Scientist: The starting design is a 63-residue minibinder against an SRPBCC family protein from the Terrabacteria group.

The target sequence is MDIASTTSIARPAAEVFAFVADVRNDPKWHTDILEATLTDDRPVGAGSTFAIKFKPFMGQSEGTTTVASYEPPHRVVMTGRMGKMAPTITLTVEPEGAGSRFTRRVEMHAPGLLRIMAPFMGGWMRKHNAGFLVNLKQVLESRGD

The starting binder is SDPEEDRRTINAMIKYLERAIEENPDEESEEKKKPERLLSIIKRRKDKGLTTQDAFDIAAELN

Predicted complex (target, then binder):
Amino acid sequence: MDIASTTSIARPAAEVFAFVADVRNDPKWHTDILEATLTDDRPVGAGSTFAIKFKPFMGQSEGTTTVASYEPPHRVVMTGRMGKMAPTITLTVEPEGAGSRFTRRVEMHAPGLLRIMAPFMGGWMRKHNAGFLVNLKQVLESRGD
Amino acid sequence: SDPEEDRRTINAMIKYLERAIEENPDEESEEKKKPERLLSIIKRRKDKGLTTQDAFDIAAELN
Repeated sequence: MDIASTTSIARPAAEVFAFVADVRNDPKWHTDILEATLTDDRPVGAGSTFAIKFKPFMGQSEGTTTVASYEPPHRVVMTGRMGKMAPTITLTVEPEGAGSRFTRRVEMHAPGLLRIMAPFMGGWMRKHNAGFLVNLKQVLESRGD
Repeated sequence: SDPEEDRRTINAMIKYLERAIEENPDEESEEKKKPERLLSIIKRRKDKGLTTQDAFDIAAELN
């Protein structure tokens, strides 16, 4: 599966990137993530790993996210581990006028019987993930200016 | 999600699984049994408010 969602955010690209690239902020906008902690004391960058707790999904409720590449203020690639699932998450932020265009891409291989269900999983994920971006937009745009 | 949308999606899943099972008549018994088990569970539970996420959770458990 390869699911991308995009939204405009009326904030500068560097501000948007700094917020989304720090996975500890995910519980503020990603309604399925309950907690995220950075596993060391270093600033966020390539190799940073977050321990995550999330609402139960397909028999899993905990996992990790590791930063695979870190290119501020435009792009971060992360790899997740949730049981046998290993999604790749790509966040991109492009300037758009005085604001930004944010894209979140999730690539994931659905194992076994879930592969047969892939058409429905793709549609469900696309709708569900678009909701996270609506939340993100609201959170970032409602910060005091 | 919307209960009406979940009901429509669950009904579409049922039709899809029925077709997938029919299109593999020569498959080994085990290959056909997992989709048939999933279909059976979904049919039994659809009238009890089964959600789309519930169907994915069941499919993951049967793996």

How does it sit?

Colleague: Its three helices cover a largely hydrophobic patch: the target's helical residues from Leu113 to Lys127, plus loop residues Pro56 to Met58, Pro111 and Gly112. Every structure and binding effect here is a computational prediction, not a measurement.

Scientist: Each trial alters the template, the best binder so far. The first changes Glu31 to Leu in helix 2, where the glutamate has no steady target contact. Does that favour binding or disfavour it?

Colleague: It strongly disfavours predicted binding. No reliable bound arrangement emerges, so contacts cannot explain why.

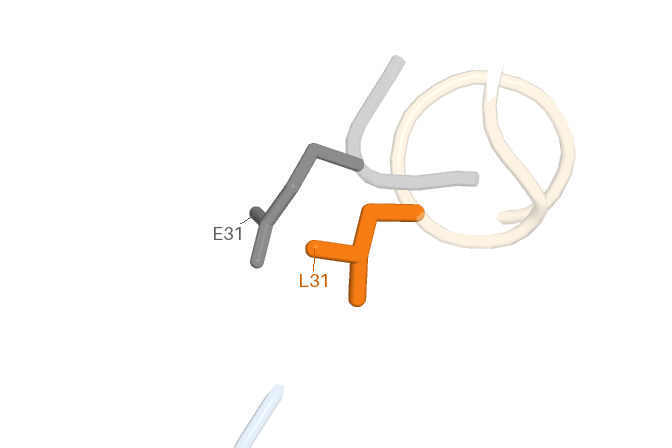
Binder Glu31 to Leu, with the old side chain gray and the new orange; target residues, blue in close-ups, are too distant to draw here. These views use one predicted model apiece and draw its polar contacts as dashes; a bond that most other predictions lack is treated as absent in the text.

Scientist: Loop residue Glu27 also lacks a steady contact. Is binding gained or reduced with Glu27 to Pro?

Colleague: Neither; predicted binding is about the same. Proline makes no lasting contact either, and the template stays.

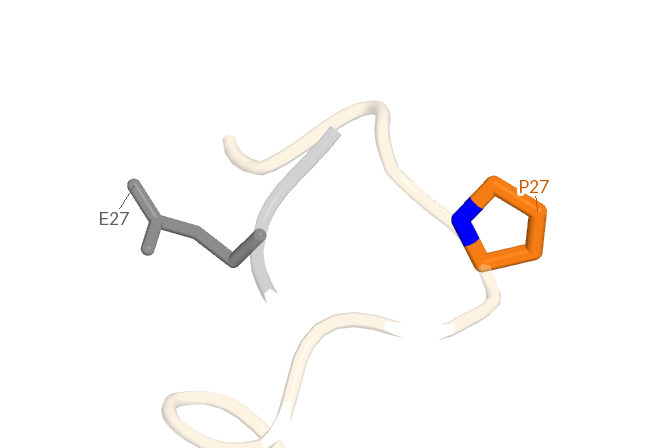
Glu27 to Pro, with the old binder laid onto the new pose and no target residue close enough to draw.

Scientist: Ala55, in helix 3, has no regular target partner. Does binding get worse or better with Ala55 to Val?

Colleague: Better, the predictions say, and Val55 joins the template. It gains no steady contact, so the reason is unclear; it may fill space within the binder.

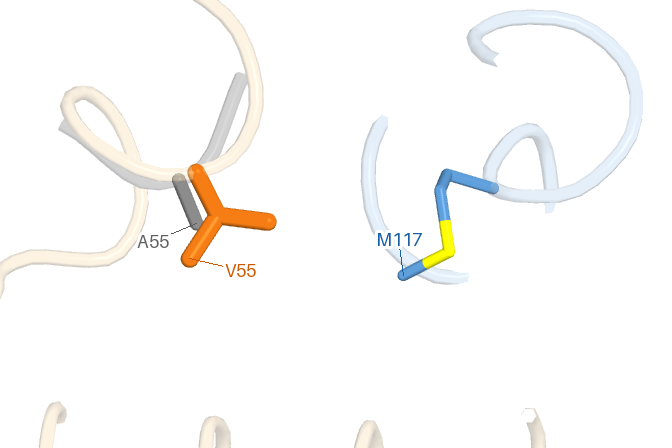
Ala55 to Val, beside target Met117.

Scientist: Consider Ala20 to Val in helix 1, where alanine makes no steady contact. Does it raise, lower or preserve binding?

Colleague: It raises predicted binding, and we keep it. Valine reaches target Ile116, plausibly extending the hydrophobic interface, although binder Asn63 loses touch with target Gly112.

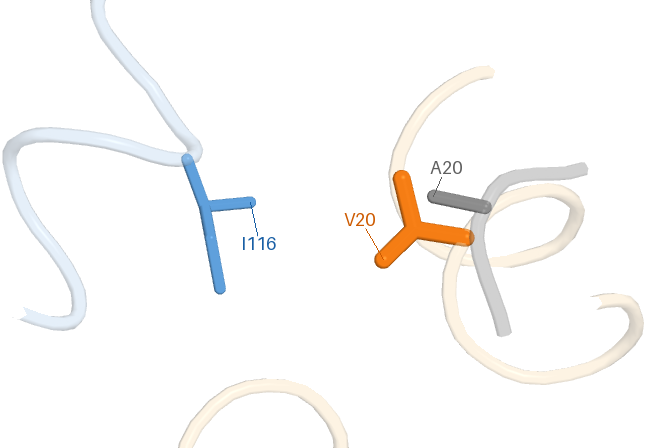
Ala20 to Val, with target Ile116.

Scientist: Phe56, in helix 3, nestles among target Met58, Phe120, Met121 and Trp124. Does Phe56 to Tyr leave binding unchanged?

Colleague: No, computed binding falls sharply. Tyrosine hydrogen-bonds to the backbone of target Phe120 and Met121 but loses Met58, and binder Thr52 leaves target Trp124. The hydroxyl may fit this greasy pocket only by disturbing the packing.

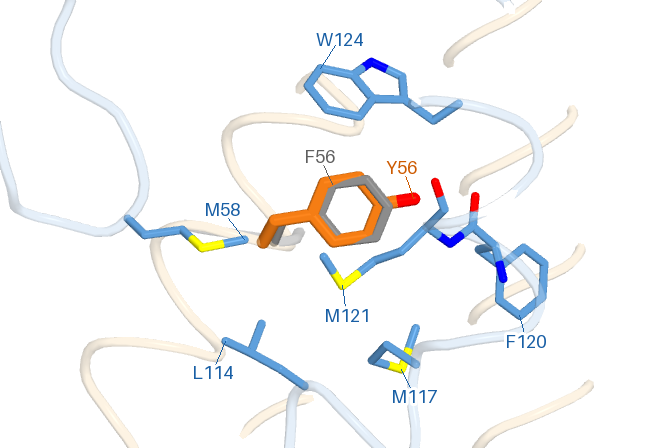
Phe56 to Tyr, among target Met58, Leu114, Met117, Phe120, Met121 and Trp124.

Scientist: Pro35, in helix 2, rests on target Leu113. Which way does Pro35 to Lys shift affinity?

Colleague: Neither way appreciably, in the predictions. Lysine lies against target Ile116 instead, perhaps an even trade of nonpolar contact. The template keeps proline.

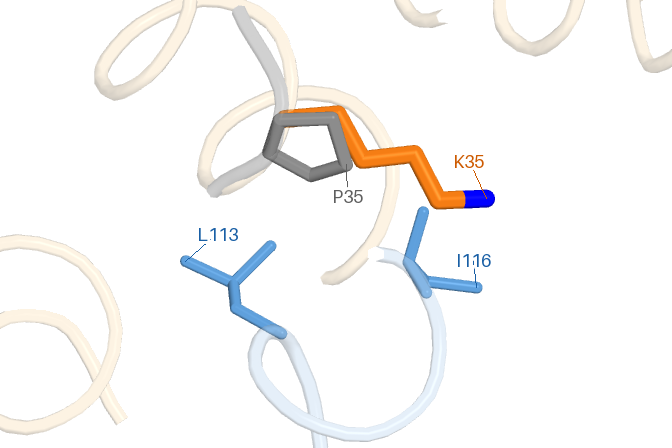
Pro35 to Lys, with target Leu113 and Ile116.

Scientist: Gln53, in helix 3, hydrogen-bonds to the backbone of target Pro56 and touches Phe57 and Trp124. Does Gln53 to Glu favour binding?

Colleague: It disfavours predicted binding. The aromatic contacts survive, but the hydrogen bond goes, probably because glutamate cannot donate to a backbone carbonyl as glutamine's amide can.

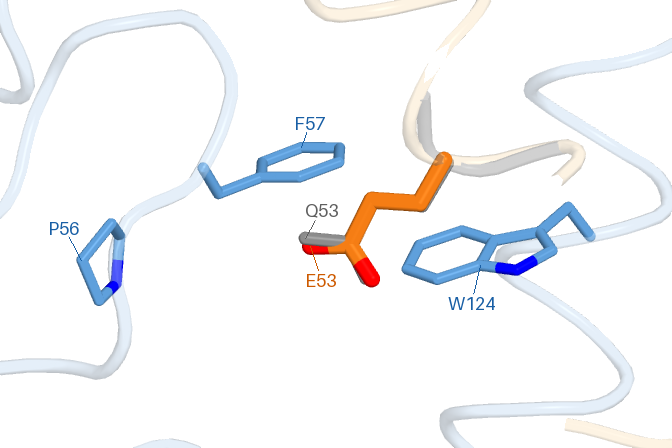
Gln53 to Glu, with target Pro56, Phe57 and Trp124.

Scientist: The binder's terminal Asn63 hydrogen-bonds to the backbone of target Pro111 and Leu113. Is binding gained or reduced with Asn63 to Arg?

Colleague: Greatly reduced, as modelled. Arginine loses those bonds and only grazes target Lys84, while binder Pro35 and Phe56 shift partners. A short amide seems better matched to this stretch of backbone.

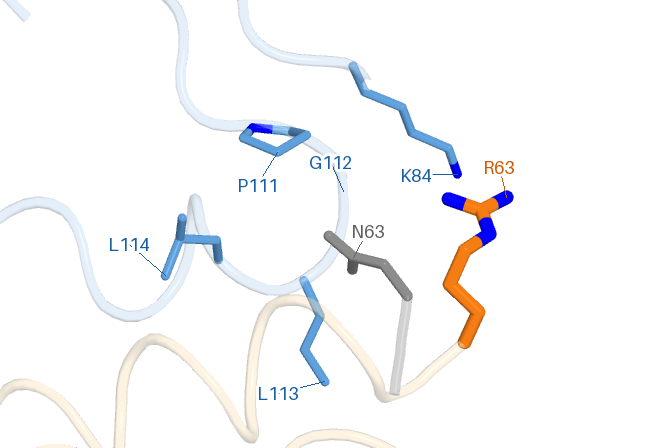
Asn63 to Arg, with target Lys84, Pro111, Gly112, Leu113 and Leu114.

Scientist: This trial combines Glu22 to Ala in helix 1, Glu31 to Leu and Pro35 to Lys. Neither glutamate has a steady contact, and the proline touches target Leu113. Worse or better?

Colleague: Predicted binding is better, and all three enter the template. Leu31 covers target Gly112, Leu113 and Ile116, Lys35 lies along Leu113 and Ile116, and Ala22 makes no steady contact.

Scientist: Yet Leu31 alone fared badly.

Colleague: In the starting design, yes, and Lys35 alone was neutral later. The broader hydrophobic coverage may depend on the combination or on the valines already adopted, so no single change gets the credit.

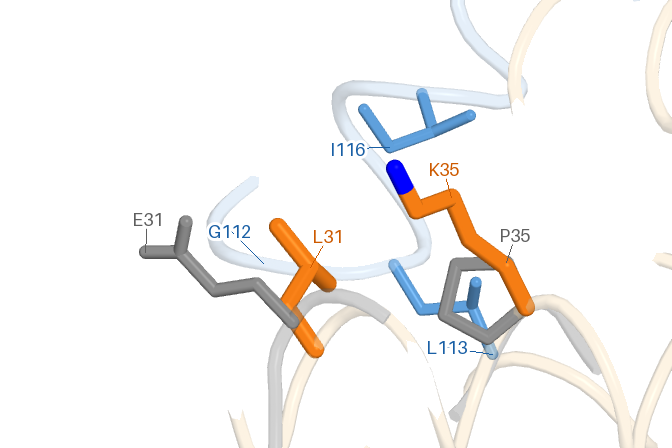
Pro35 to Lys and Glu31 to Leu, with target Gly112, Leu113 and Ile116.

Scientist: Consider Glu5 to Val in helix 1, where glutamate forms a salt bridge with target Lys127. What happens to binding?

Colleague: The change lowers predicted binding. Valine scarcely reaches the lysine, and binder Leu31 and Lys35 also lose some contact. The lost charge pair is the likeliest cause.

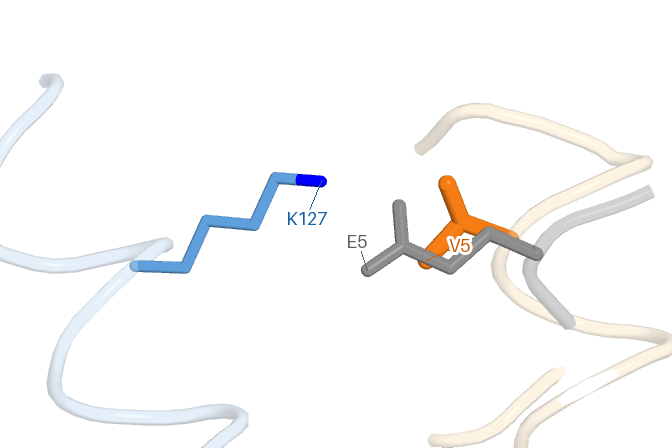
Glu5 to Val, with target Lys127.

Scientist: Leu38, in helix 2, presses against target Leu113 and Met117. Does Leu38 to Ser leave binding unchanged?

Colleague: No, computed binding drops steeply. Serine only brushes target Leu113, and binder Lys34, Lys35 and Leu62 all lose that residue. The leucine appears to support a whole cluster of contacts.

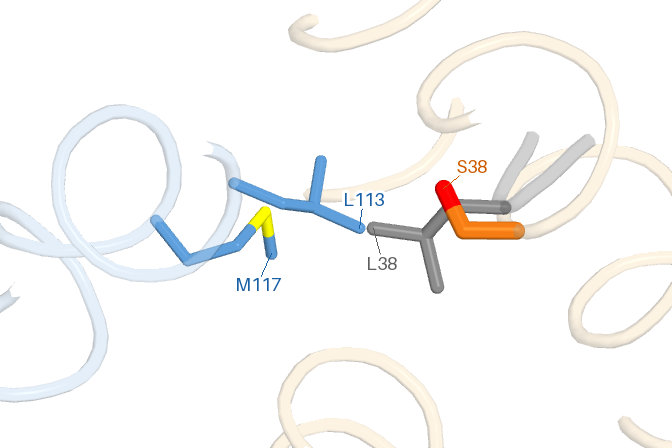
Leu38 to Ser, with target Leu113 and Met117.

Scientist: In helix 3, take Thr52 to Phe, Phe56 to Ile and Ala60 to Asp together. Thr52 touches target Trp124; Phe56 touches Phe120, Met121 and Trp124; Ala60 touches Met58 and Leu114. Which way does affinity move?

Colleague: Far downward, in the predictions. Phe52 takes over the old phenylalanine's partners and adds target Met117, Ile56 meets target Phe57, Met58 and Trp124, and Asp60 retains only Met58. Binder Ala12, Leu17 and Leu38 lose contacts too. Repacking or a charge against hydrophobic surface could be responsible, but this trial cannot separate them.

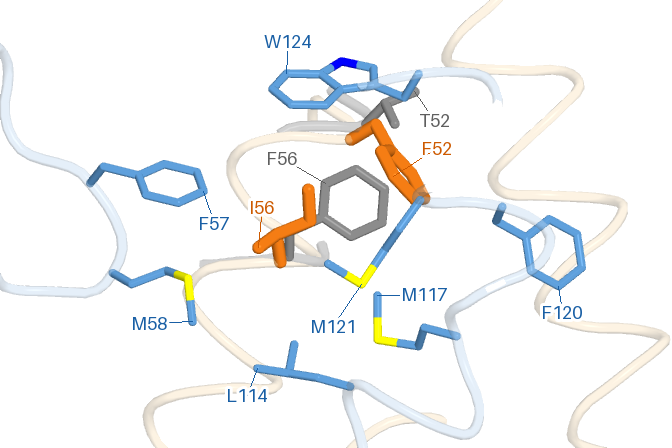
Phe56 to Ile and Thr52 to Phe, with target Phe57, Met58, Leu114, Met117, Phe120, Met121 and Trp124.

Scientist: Now Ala12 to Gly, Lys35 to Arg and Ala59 to Val, one in each helix. Ala12 touches target Phe120, Lys35 touches Leu113 and Ile116, and Ala59 touches Leu113. Does the set favour binding?

Colleague: It disfavours predicted binding. Gly12 hardly meets target Phe120 and Arg35 loses Leu113, although Val59 adds Leu114. Thinner packing or glycine's tendency to loosen helices might contribute; no change is isolated.

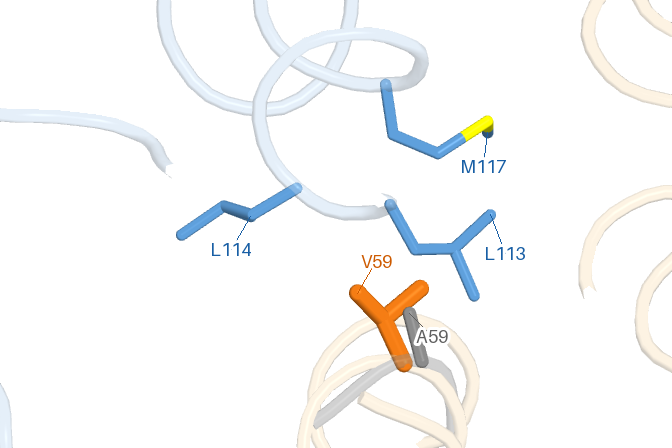
Ala59 to Val, with target Leu113, Leu114 and Met117.

Scientist: Is binding gained or reduced with Ala12 to Val alone, where alanine sits against target Phe120?

Colleague: Neither, as modelled. Valine touches the same ring, apparently tolerated without adding anything. Alanine stays.

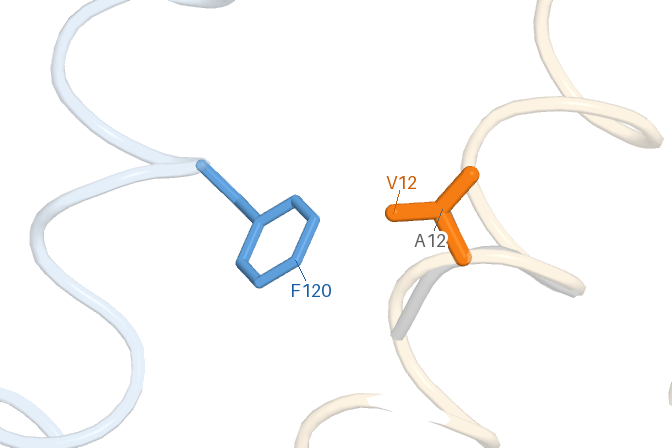
Ala12 to Val, with target Phe120.

Scientist: Met13, in helix 1, contacts target Met117 and Phe120. Is binding worse or better with Met13 to Phe?

Colleague: Much worse, by prediction. Phenylalanine keeps those partners, but binder Ala12, Leu17 and Lys35 lose target Phe120, Met117 and Leu113 respectively. The rigid ring may wedge apart surfaces that flexible methionine lets close.

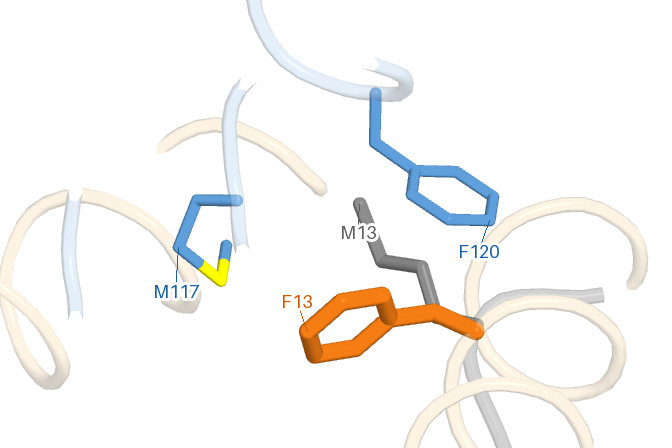
Met13 to Phe, with target Met117 and Phe120.

Scientist: Consider Glu27 to Pro on the current template, where this loop residue still has no steady contact. Does it raise, lower or preserve binding?

Colleague: It preserves predicted binding, again without engaging the target. Glutamate stays.

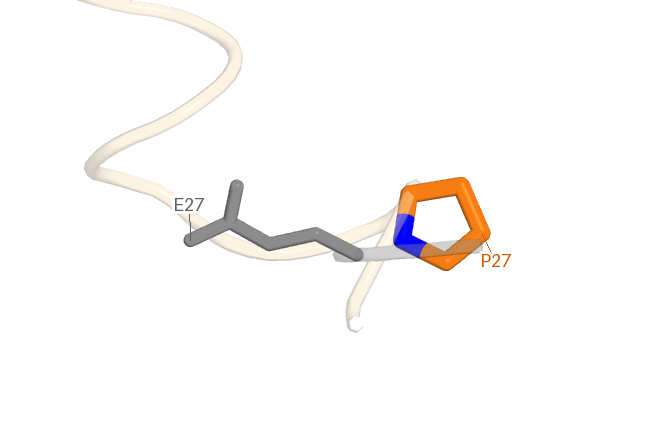
Glu27 to Pro, with no target residue near enough to draw.

Scientist: Lys35 lies along target Leu113 and Ile116. Does Lys35 to Met leave binding unchanged?

Colleague: Yes, essentially, in the predictions. Methionine makes the same contacts, suggesting lysine contributes through its carbon chain rather than its charge. The template keeps lysine.

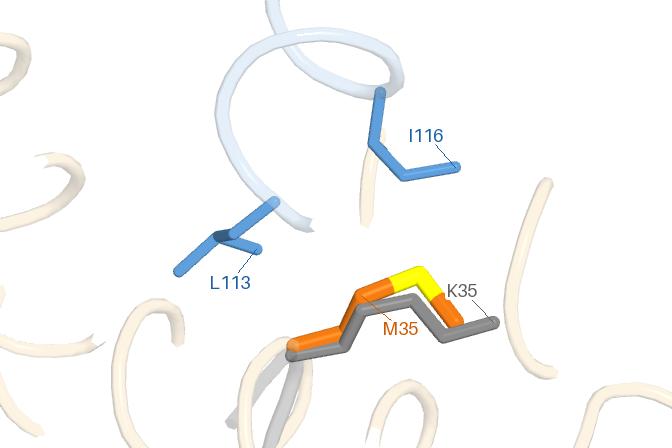
Lys35 to Met, with target Leu113 and Ile116.

Scientist: Ala60, in helix 3, sits against target Met58 and Leu114. Which way does Ala60 to Val shift affinity?

Colleague: Sharply downward, as computed. Valine retains those partners, while binder Phe56 gains target Leu114 and binder Asn63 loses target Gly112. The contacts explain little, but a branched side chain may crowd a tight spot.

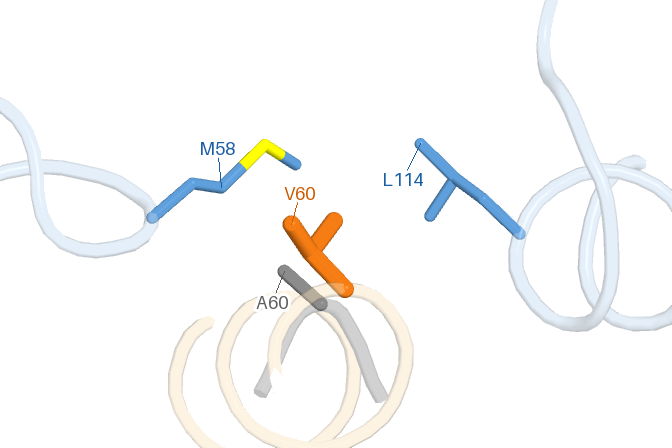
Ala60 to Val, with target Met58 and Leu114.

Scientist: Which design comes out best overall?

Colleague: The template carrying Ala20 to Val, Glu22 to Ala, Glu31 to Leu, Pro35 to Lys and Ala55 to Val. It is predicted to bind far better than the start, with a confidently modelled interface, though Val20 no longer shows a steady target contact.

Its sequence is SDPEEDRRTINAMIKYLERVIAENPDEESELKKKKERLLSIIKRRKDKGLTTQDVFDIAAELN

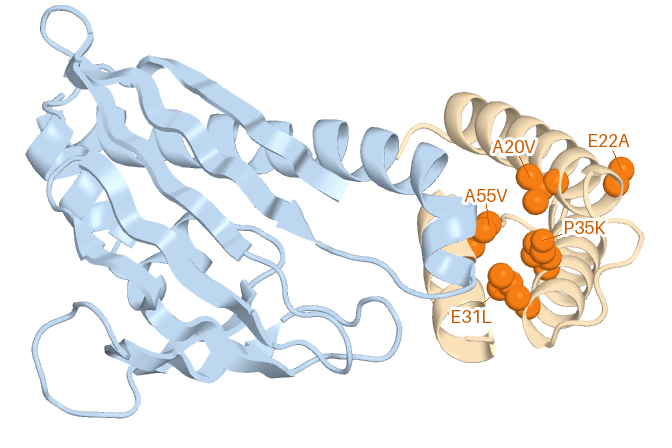
The final complex, with the target pale blue, the binder pale orange and side chains that differ from the start as orange spheres.

Scientist: So what does this target want from a binder?

Colleague: The predictions favour closely fitted hydrophobic side chains: binder Phe56 against target Phe120, Met121 and Trp124, flexible Met13 against Met117 and Phe120, Leu38 against Leu113 and Met117, and small Ala60 against Met58 and Leu114. In the final combination, binder Leu31 and a long side chain at 35 cover target Leu113 and Ile116, while valines at 20 and 55 helped when introduced.

Around that core, they favour amides at binder positions 53 and 63 to bond with target backbone, and Glu5 to pair with target Lys127. They argue against a hydroxyl on the ring at 56, an aromatic at 13, a small polar residue at 38, extra bulk at 60, and replacements that break those polar links.